# Fitting an antibody to a PqqD family protein

Exposed strands pose a double problem: their backbone needs precisely placed hydrogen-bond partners, while their side chains mix greasy and charged groups. The target, a PqqD family protein from Ignavibacteriota, presents such a surface beside a helix, and the binder is an antibody Fv.

Target sequence: MSTFFIPENLAVSDSGFLFLPNTGETFSLNEMGRVIFRMLQQKRSEEEIIAEICSEYQVDRSIVSRDVDDFVSQLKNYSLIKVA

Starting antibody: VH: QVHLVQSGAEVKKPGASVKVSCKASGYTLTFYLMHWVRQAPGQRLEWMGWIFLNEGTPRYSQKFQDRVTITRDTSASTAYMELSSLRSEDTAVYYCALVDFESPFPTLAIWGQGTMVTVSS VL: DIVMTQSPDSLAVSLGERATINCKSSQNLIDRFNKINLLAWYQQKPGQPPKLLFYWASTRASGVPDRFSGSGSGTDFTLTISSLQAEDVAVYYCHQDLRSPVTFGGGTKVEIK

The two are predicted to dock like this:
């Protein structure tokens, strides 16, 4: 089971902007991206995140699961989260 | 409402160093990315480097990395750019500018007034 | 490095007429997460620092007159002054915020014909 963690020096704004000082890259998150990322910062599992979103928004689980998985995959691709 | 005030104009000889200060008024220099940008007479704006003021970690343009040092003093709300081994082509106006990551539009919106550095023999 | 190319280098326009400034980037400036263009426009008058006009290509900064408009996406961007005023005489720069090093266009000097 993969465990994710946030790089220590990643700057995260409440407005949904990420800045990675090591590369100088800036990224923006929409509202849902901010919600997911905050839960990742709290060390929540993908399963817990999916469950929380389904409960809060009453959206079909398969749709939420796909969206969360795609988002986490993009975060990994840009080194915004890492596998332990 | 953050305002940046830079140190005054400098005249230097070739081979000397210059240290330009940039003081932020009214706020703690955290969660800001400060860029240093210069503009030679009649030339385009040229990026020199930045410092992430939260951690004090600088990053430099490859062109300037051997000669530039960017630092900050959080207690004084001031950042510094030092350029060494000055040459006549270093004659330019030097600007500090901030990106506020808590802003809804994190771009270079806040600029200092500029510091003219003249390098002549 | 992302190369920013502006055209024309200079532009003379009669008062009240339209001025059009183009900017091209060597790479796509759209942020993949939020699909916004990380392109800004600045106005610089002699002896002054640059003043932000637009961010995200087309979003007007506070206090910028309605006669200014920004448009474009991806690699091709335009700043338009619909009716040139005397106070609009300046050099205009485009700028990308996507990647370090942040880079500027070469500038376009706008003058009254």
């Amino acid at each position: 089971m993969s465990t994710f963690f946030i790089p220590e020096n990643l700057a995260v704004s409440d407005s949904g902007f990420l800045f990675l000082p090591n590369t100088g890259e800036t990224f923006s998150l929409n509202e849902m991206g901010r919600v997911i990322f905050r839960m990742l910062q709290q060390k929540r599992s993908e399963e817990e995140i999916i469950a929380e979103i389904c409960s809060e928004y009453q959206v079909d689980r398969s749709i939420v699961s796909r969206d969360v998985d795609d988002f986490v995959s993009q975060l990994k691709n840009y080194s915004l989260i890492k596998v332990a | 409402q953050v305002h940046l005030v830079q140190s005054g104009a400098e005249v230097k000889k070739p081979g000397a160093s210059v240290k330009v200060s940039c003081k932020a008024s009214g706020y703690t220099l955290t969660f800001y990315l400060m860029h240093w940008v210069r503009q030679a007479p009649g030339q385009r704006l040229e990026w020199m480097g930045w410092i992430f003021l939260n951690e004090g970690t600088p990053r430099y343009s490859q062109k300037f990395q051997d000669r530039v040092t960017i630092t900050r003093d959080t207690s004084a709300s001031t950042a510094y750019m030092e350029l060494s081994s000055l040459r006549s082509e270093d004659t330019a106006v030097y600007y500090c500018a901030l990106v506020d990551f808590e802003s809804p539009f994190p771009t270079l919106a806040i600029w200092g007034q500029g510091t003219m550095v003249t390098v002549s023999s | 490095d992302i190369v920013m190319t502006q055209s024309p280098d200079s532009l003379a326009v009669s008062l009240g007429e339209r001025a059009t400034i183009n900017c091209k980037s060597s790479q796509n400036l759209i942020d993949r997460f939020n699909k916004i263009n990380l392109l800004a426009w600045y106005q610089q008058k002699p002896g002054q620092p640059p003043k932000l006009l637009f961010y995200w290509a087309s979003t007007r900064a506070s206090g910028v007159p309605d006669r200014f408009s920004g448009s474009g996406s991806g690699t091709d961007f335009t700043l338009t002054i619909s009716s040139l005023q005397a106070e609009d005489v300046a050099v205009y720069y485009c700028h990308q915020d996507l990647r370090s090093p942040v880079t500027f266009g070469g500038g376009t000097k706008v003058e009254i014909k």

Every structure here is computed, and every verdict on binding is a prediction from the modelled interface, not a measurement. Antibody residues are marked heavy or light and numbered sequentially along each chain; unmarked residues are the target's. Each mutant is built on, and compared with, the incumbent, the best design so far.

## Heavy Glu55→Gln / heavy Pro106→Gly / light Phe33→Leu

Is this combination predicted to gain affinity? No, predicted affinity falls. Originally, heavy Glu55 touches Asn9, heavy Pro106 rests on Phe17, and light Phe33 fills a largely hydrophobic patch between strand and helix. The mutant has no reliable pose, so the responsible substitution is unclear.

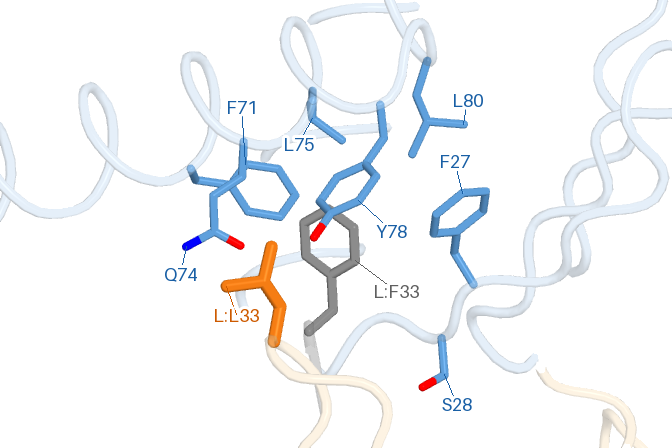
Light Phe33→Leu overlaid on the incumbent's pose near Phe27, Phe71 and Tyr78, with the old side chain gray, the new orange and target residues blue. Here and below, any dashes link polar atoms that lie close in one sampled model; the discussion ignores those that don't recur across predictions.

## Heavy Phe52→Leu / heavy Phe105→Tyr / light Phe33→Leu

How does this trio look for binding? Promising: predicted binding improves, and it becomes the incumbent. Light Leu33 keeps Phe27, Gln74, Leu75, Tyr78 and Leu80, suggesting that this patch needs no aromatic ring. Heavy position 52 shifts from Ala11 to Pro21, heavy Tyr105 grazes Phe17, and heavy Ser103 gains a backbone hydrogen bond to Ser15. The credit cannot be divided.

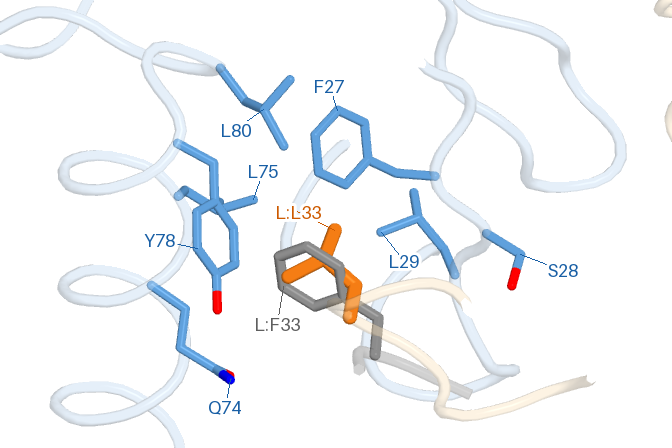
Light Phe33→Leu beside Phe27, Leu75 and Tyr78.

## Heavy Glu102→Asp / light Arg99→Ile

Would this mutant bind better or worse than the incumbent? Better, by prediction, so both substitutions stay. Light Ile99 in CDR-L3 still lies against Glu25 but gives up arginine's salt bridge, which is evidently dispensable. Heavy Asp102 remains near the like-charged Asp14. These contacts do not explain the gain.

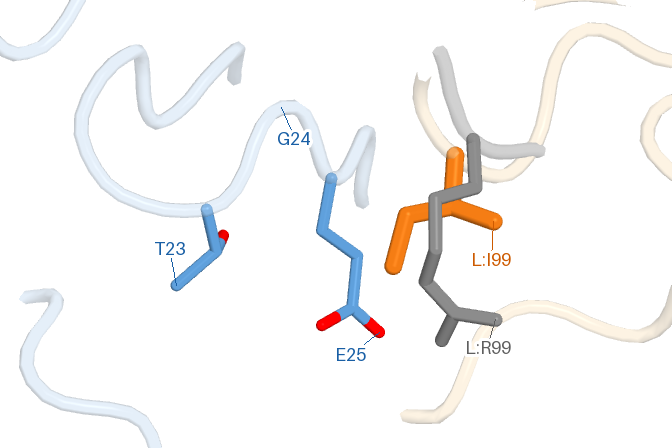
Light Arg99→Ile beside Gly24 and Glu25.

## Heavy Glu55→Gln / heavy Gly56→Asp / light Asp97→His

After these substitutions, how well does the antibody bind? Probably better, the model says, and all three are kept. Heavy Gln55 in CDR-H2, whose amide can donate a hydrogen bond as glutamate cannot, now bonds to the Asn9 backbone, a plausible contributor. Heavy Asp56 makes no lasting contact, and light His97 preserves a backbone bond to Thr26.

Two of the first mutant's substitutions now belong to the incumbent, leaving heavy Pro106→Gly the likeliest cause of that loss, perhaps through added loop flexibility.

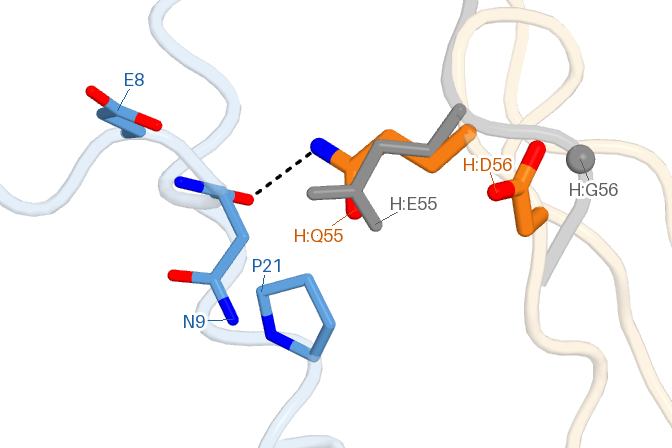
Heavy Glu55→Gln / heavy Gly56→Asp near Glu8, Asn9 and Pro21.

## Heavy Asn54→Ser / light Leu98→Arg

Does this pair raise, lower or preserve binding? It lowers predicted binding. Light Arg98 keeps the main-chain bond to Thr26 and adds a salt bridge to Glu25, but light Leu33 loses touch with Leu29. Neither residue at heavy 54 engages the target. Exposed ion pairs often barely repay the cost of shedding water.

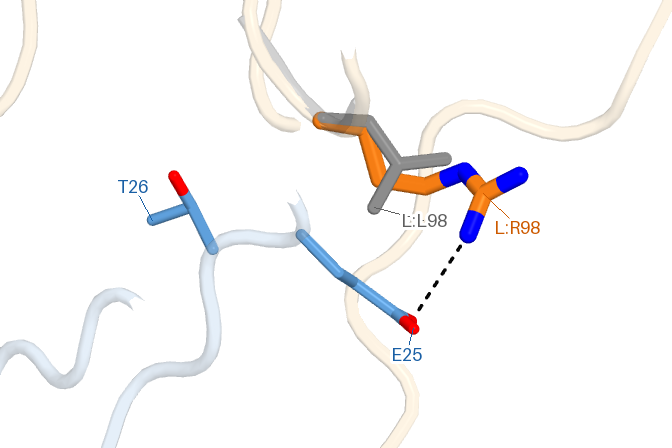
Light Leu98→Arg beside Glu25 and Thr26.

## Heavy Leu33→Phe / heavy Pro104→Ala / light Leu38→Tyr

Is this set expected to gain affinity? No, predicted affinity drops sharply, and no dependable pose emerges. In the incumbent, heavy Leu33 meets Phe19, light Leu38 meets Thr26, and heavy Pro104 skims Ser15 and Phe17. Two larger rings may crowd the strands, or losing proline may loosen CDR-H3.

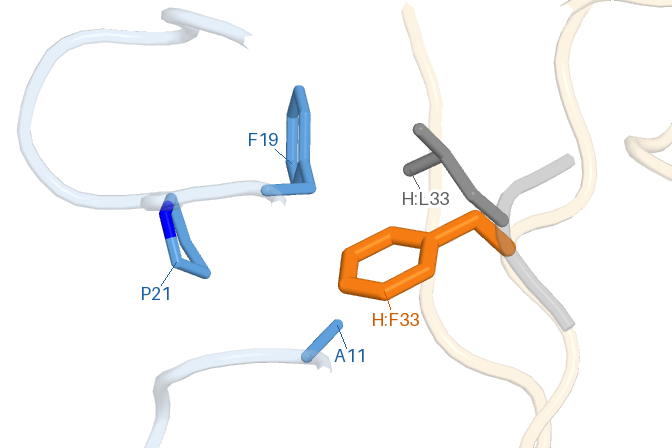
Heavy Leu33→Phe overlaid on the incumbent's pose near Ala11, Phe19 and Pro21.

## Heavy Pro58→Thr / light Leu29→Val / light Leu98→Arg

How do these substitutions look for binding? Unremarkable: predicted binding is about the same, and the incumbent stays. Heavy 58 and light 29 remain off the interface, while light Arg98 again pairs with Glu25. Phe17 loses heavy Val99 and Phe101 but gains light Trp56, so the changes may offset one another.

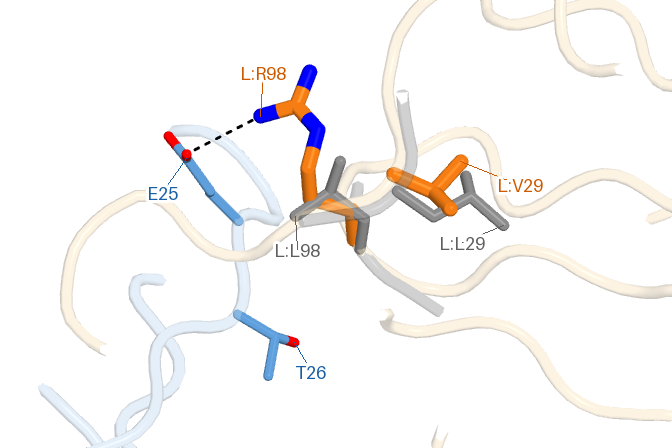
Light Leu98→Arg / light Leu29→Val with Glu25 and Thr26.

## Heavy Ser103→Tyr / light Leu98→Arg

Would this mutant bind better or worse than the incumbent? Worse, in the model. Heavy Ser103 bonds to Ser15 through its backbone, whereas tyrosine makes no stable contact; its bulk may reposition the loop. The bridge from light Arg98 to Glu25 does not rescue the pair.

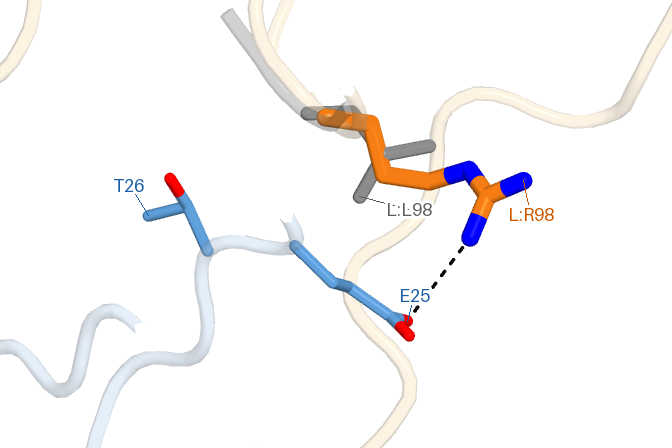
Light Leu98→Arg near Glu25 and Thr26.

## Heavy Thr57→Glu / light Leu98→Arg

With this pair, how well does the antibody bind? Probably less well, by prediction. Light Arg98 reaches Glu25, and heavy 57 touches nothing consistently before or after. Light Trp56 replaces heavy Val99 against Phe17. Adding an acid near heavy Asp56 might strain CDR-H2, but the contacts give no clear cause.

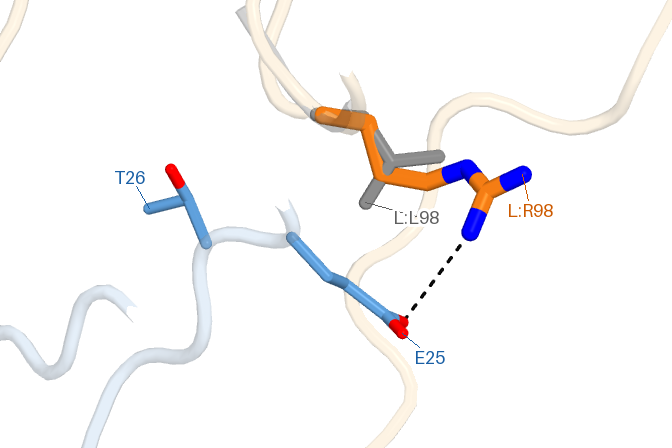
Light Leu98→Arg with Glu25 and Thr26.

## Heavy Leu52→Ile / heavy Tyr105→Arg / light Leu33→Asn

Does this trio raise, lower or preserve binding? It greatly lowers predicted binding and leaves the pose uncertain. The incumbent's light Leu33 nestles among Phe27, Leu29, Phe71, Gln74, Leu75 and Tyr78, where a polar amide would probably be costly to bury. Heavy Leu52, now on Ala11, and heavy Tyr105, brushing Phe17, also change and may share the blame.

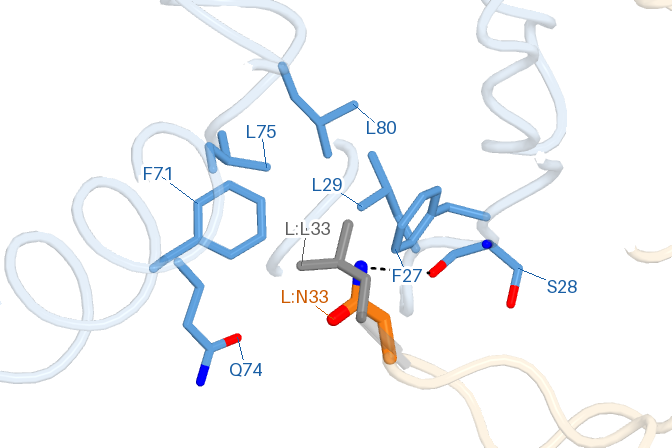
Light Leu33→Asn amid Phe27, Leu29, Phe71 and Leu75.

## Heavy Val99→Ala / heavy Ser103→Arg / light Leu98→Arg

Is this combination predicted to gain affinity? No, it reduces predicted affinity. Heavy Ala99 no longer reaches Phe17, heavy Arg103 loses the Ser15 bond, and heavy Phe101 stops packing against Ala11, Ser13 and Phe17. This weakened CDR-H3 grip probably outweighs light Arg98's bridge to Glu25.

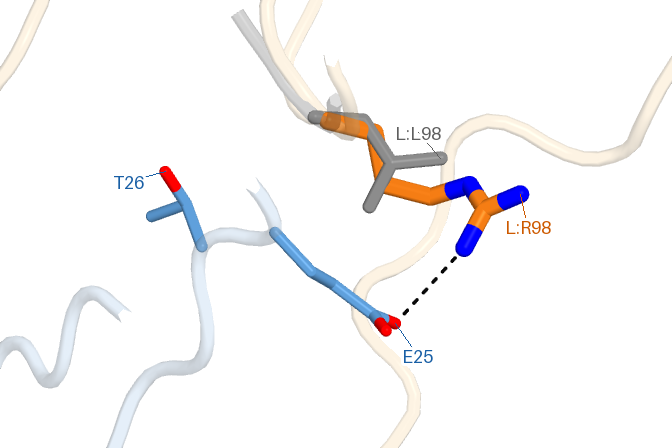
Light Leu98→Arg next to Glu25 and Thr26.

## Heavy Phe31→Leu / heavy Thr57→Glu

How does this pair look for binding? Poor; predicted binding deteriorates. Heavy Leu31 reaches Ala11, where the incumbent's phenylalanine has no firm contact. However, heavy Val99 leaves Phe17, and light Ser100 loses one hydrogen bond to Gly24. Both mutants carrying heavy Glu57 fare worse, which casts suspicion on it without isolating it.

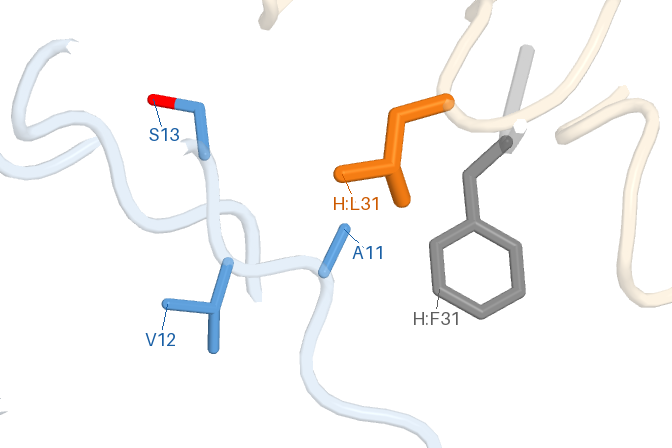
Heavy Phe31→Leu beside Ala11, Val12 and Ser13.

## Heavy Phe101→Tyr / heavy Pro104→Tyr / heavy Pro106→Val

Would this mutant bind better or worse than the incumbent? It is predicted to bind worse. Heavy Phe101 spans Ala11, Val12, Ser13, Phe17 and Phe19. Tyrosine gains a hydrogen bond to Thr26 but stops packing on the first three, perhaps because its hydroxyl redirects the ring. Heavy Val106 retains Phe17, while heavy Tyr104 finds no partner. Removing two prolines may also relax the loop.

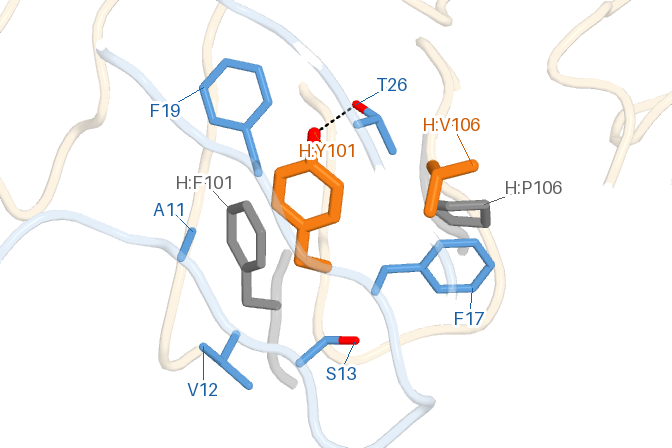
Heavy Phe101→Tyr / heavy Pro106→Val near Ser13, Phe17, Phe19 and Thr26.

## Heavy Phe101→Ala / light Arg32→Trp

After these substitutions, how well does the antibody bind? Probably far less well, since the model finds no convincing pose. A methyl group cannot cover the strand surface under heavy Phe101, and tryptophan cannot reproduce the salt bridge to Glu25 that light Arg32 makes while leaning on Tyr78. Either loss could be decisive.

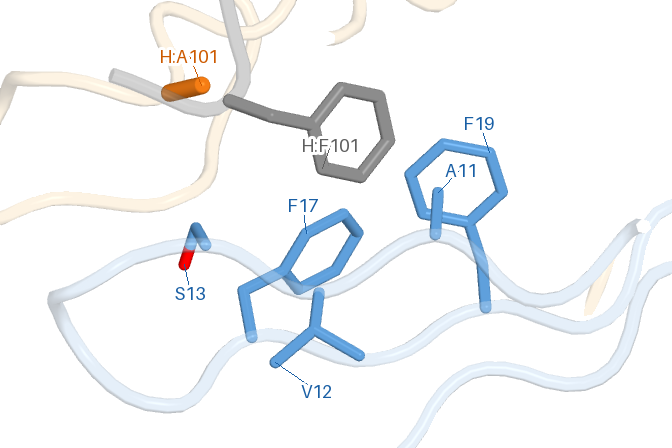
Heavy Phe101→Ala beside Ala11, Phe17 and Phe19.

## Heavy Tyr105→Phe / light Arg32→Gly / light Leu33→Arg

Does this set raise, lower or preserve binding? It lowers predicted binding severely, with no trustworthy pose. Glycine removes the side chain serving Glu25 and Tyr78, and light Arg33 would bring a charge into the hydrophobic patch. Heavy 105, peripheral and merely restored to its starting residue, seems less likely to be responsible.

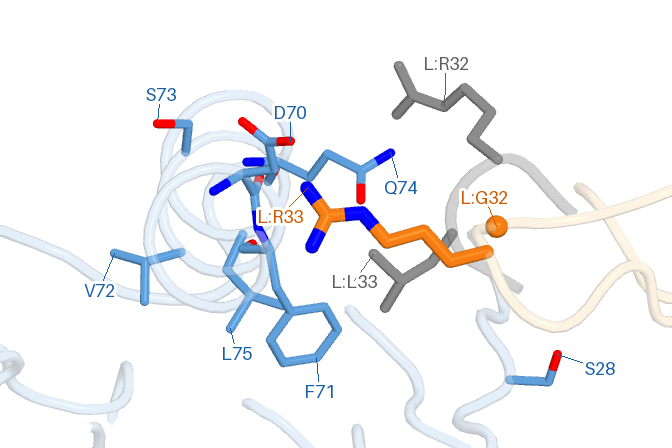
Light Leu33→Arg / light Arg32→Gly overlaid on the incumbent's pose near Phe71, Gln74 and Leu75.

## Heavy Tyr32→Leu / light His97→Asn

Is this pair expected to gain affinity? No, modelled affinity declines. Light Asn97 only brushes Thr26, losing the backbone bond that both aspartate and histidine support. Heavy 32 makes no persistent target contact either way, so any effect there is presumably indirect.

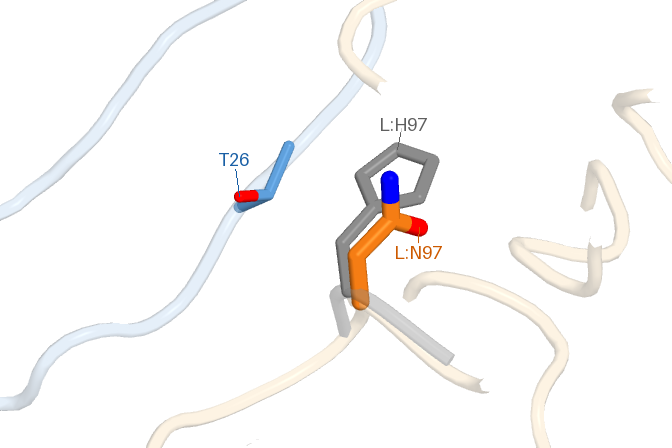
Light His97→Asn beside Thr26.

## Heavy Trp50→Phe / light Ile36→Thr

How do these substitutions look for binding? Neutral: predicted binding is essentially unchanged, so neither is kept. Heavy Phe50 still covers Phe19 and Pro21 and adds Gly24, suggesting that a smaller ring suffices. Light Thr36 trades packing on Ser28 for a hydrogen bond to it, while heavy Phe101 loses its bond to Ser13.

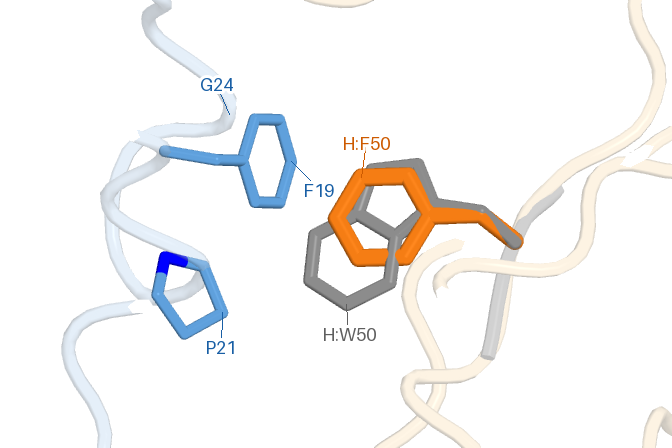
Heavy Trp50→Phe beside Phe19, Pro21 and Gly24.

## Light Asp31→Phe / light Arg32→Ile

Would this mutant bind better or worse than the incumbent? Far worse, by prediction, and its pose is unresolved. Light Asp31 hydrogen-bonds to both the backbone and side chain of Ser28, and light Arg32 pairs with Glu25. Hydrophobic replacements can do neither, probably costing CDR-L1 its polar anchors.

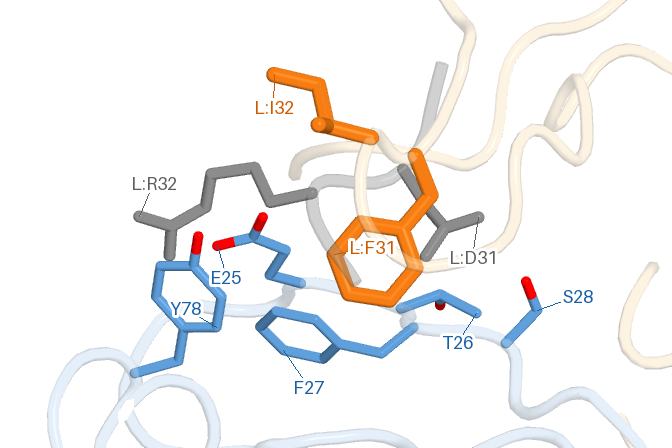
Light Asp31→Phe / light Arg32→Ile overlaid on the incumbent's pose near Glu25, Ser28 and Tyr78.

## What this target wants

The best design comes from the fourth mutant and is predicted to bind far better than the start, with a confidently modelled interface. It carries heavy Leu52, Gln55, Asp56, Asp102 and Tyr105, and light Leu33, His97 and Ile99.

Final antibody: VH: QVHLVQSGAEVKKPGASVKVSCKASGYTLTFYLMHWVRQAPGQRLEWMGWILLNQDTPRYSQKFQDRVTITRDTSASTAYMELSSLRSEDTAVYYCALVDFDSPYPTLAIWGQGTMVTVSS VL: DIVMTQSPDSLAVSLGERATINCKSSQNLIDRLNKINLLAWYQQKPGQPPKLLFYWASTRASGVPDRFSGSGSGTDFTLTISSLQAEDVAVYYCHQHLISPVTFGGGTKVEIK

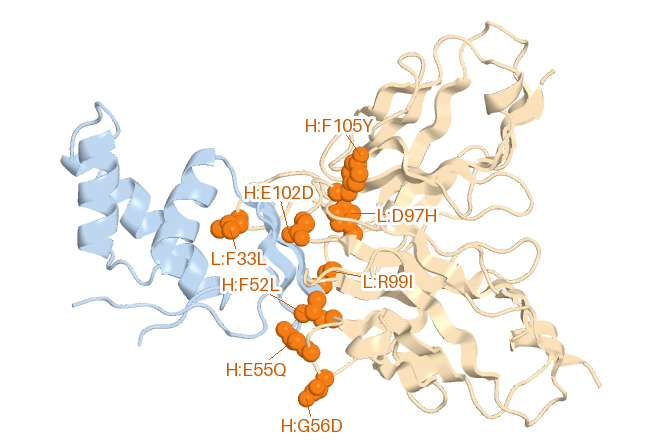
The final complex, with the target pale blue, the antibody pale orange and side chains that differ from the start as orange spheres.

Because substitutions always come in groups, the preferences at single positions are inferences. The predictions favor two hydrophobic anchors: leucine at light 33 between Phe27 and the helix, and phenylalanine at heavy 101 across Ala11, Phe17 and Phe19. Heavy Leu33, Val99, Pro106 and an aromatic at heavy 50 support the second.

Around these, they favor light Asp31 at Ser28, light Arg32 at Glu25 and Tyr78, heavy Gln55 at Asn9, and backbone bonds from heavy Ser103 to Ser15 and from light 97, 98 and 100 to Thr26 and Gly24.

They disfavor polar residues at light 33, hydrophobic replacements for light Asp31 and Arg32, bulk at heavy 103 and removal of the CDR-H3 prolines. A further salt bridge to Glu25 from light 98 forms readily, but never accompanies a predicted gain.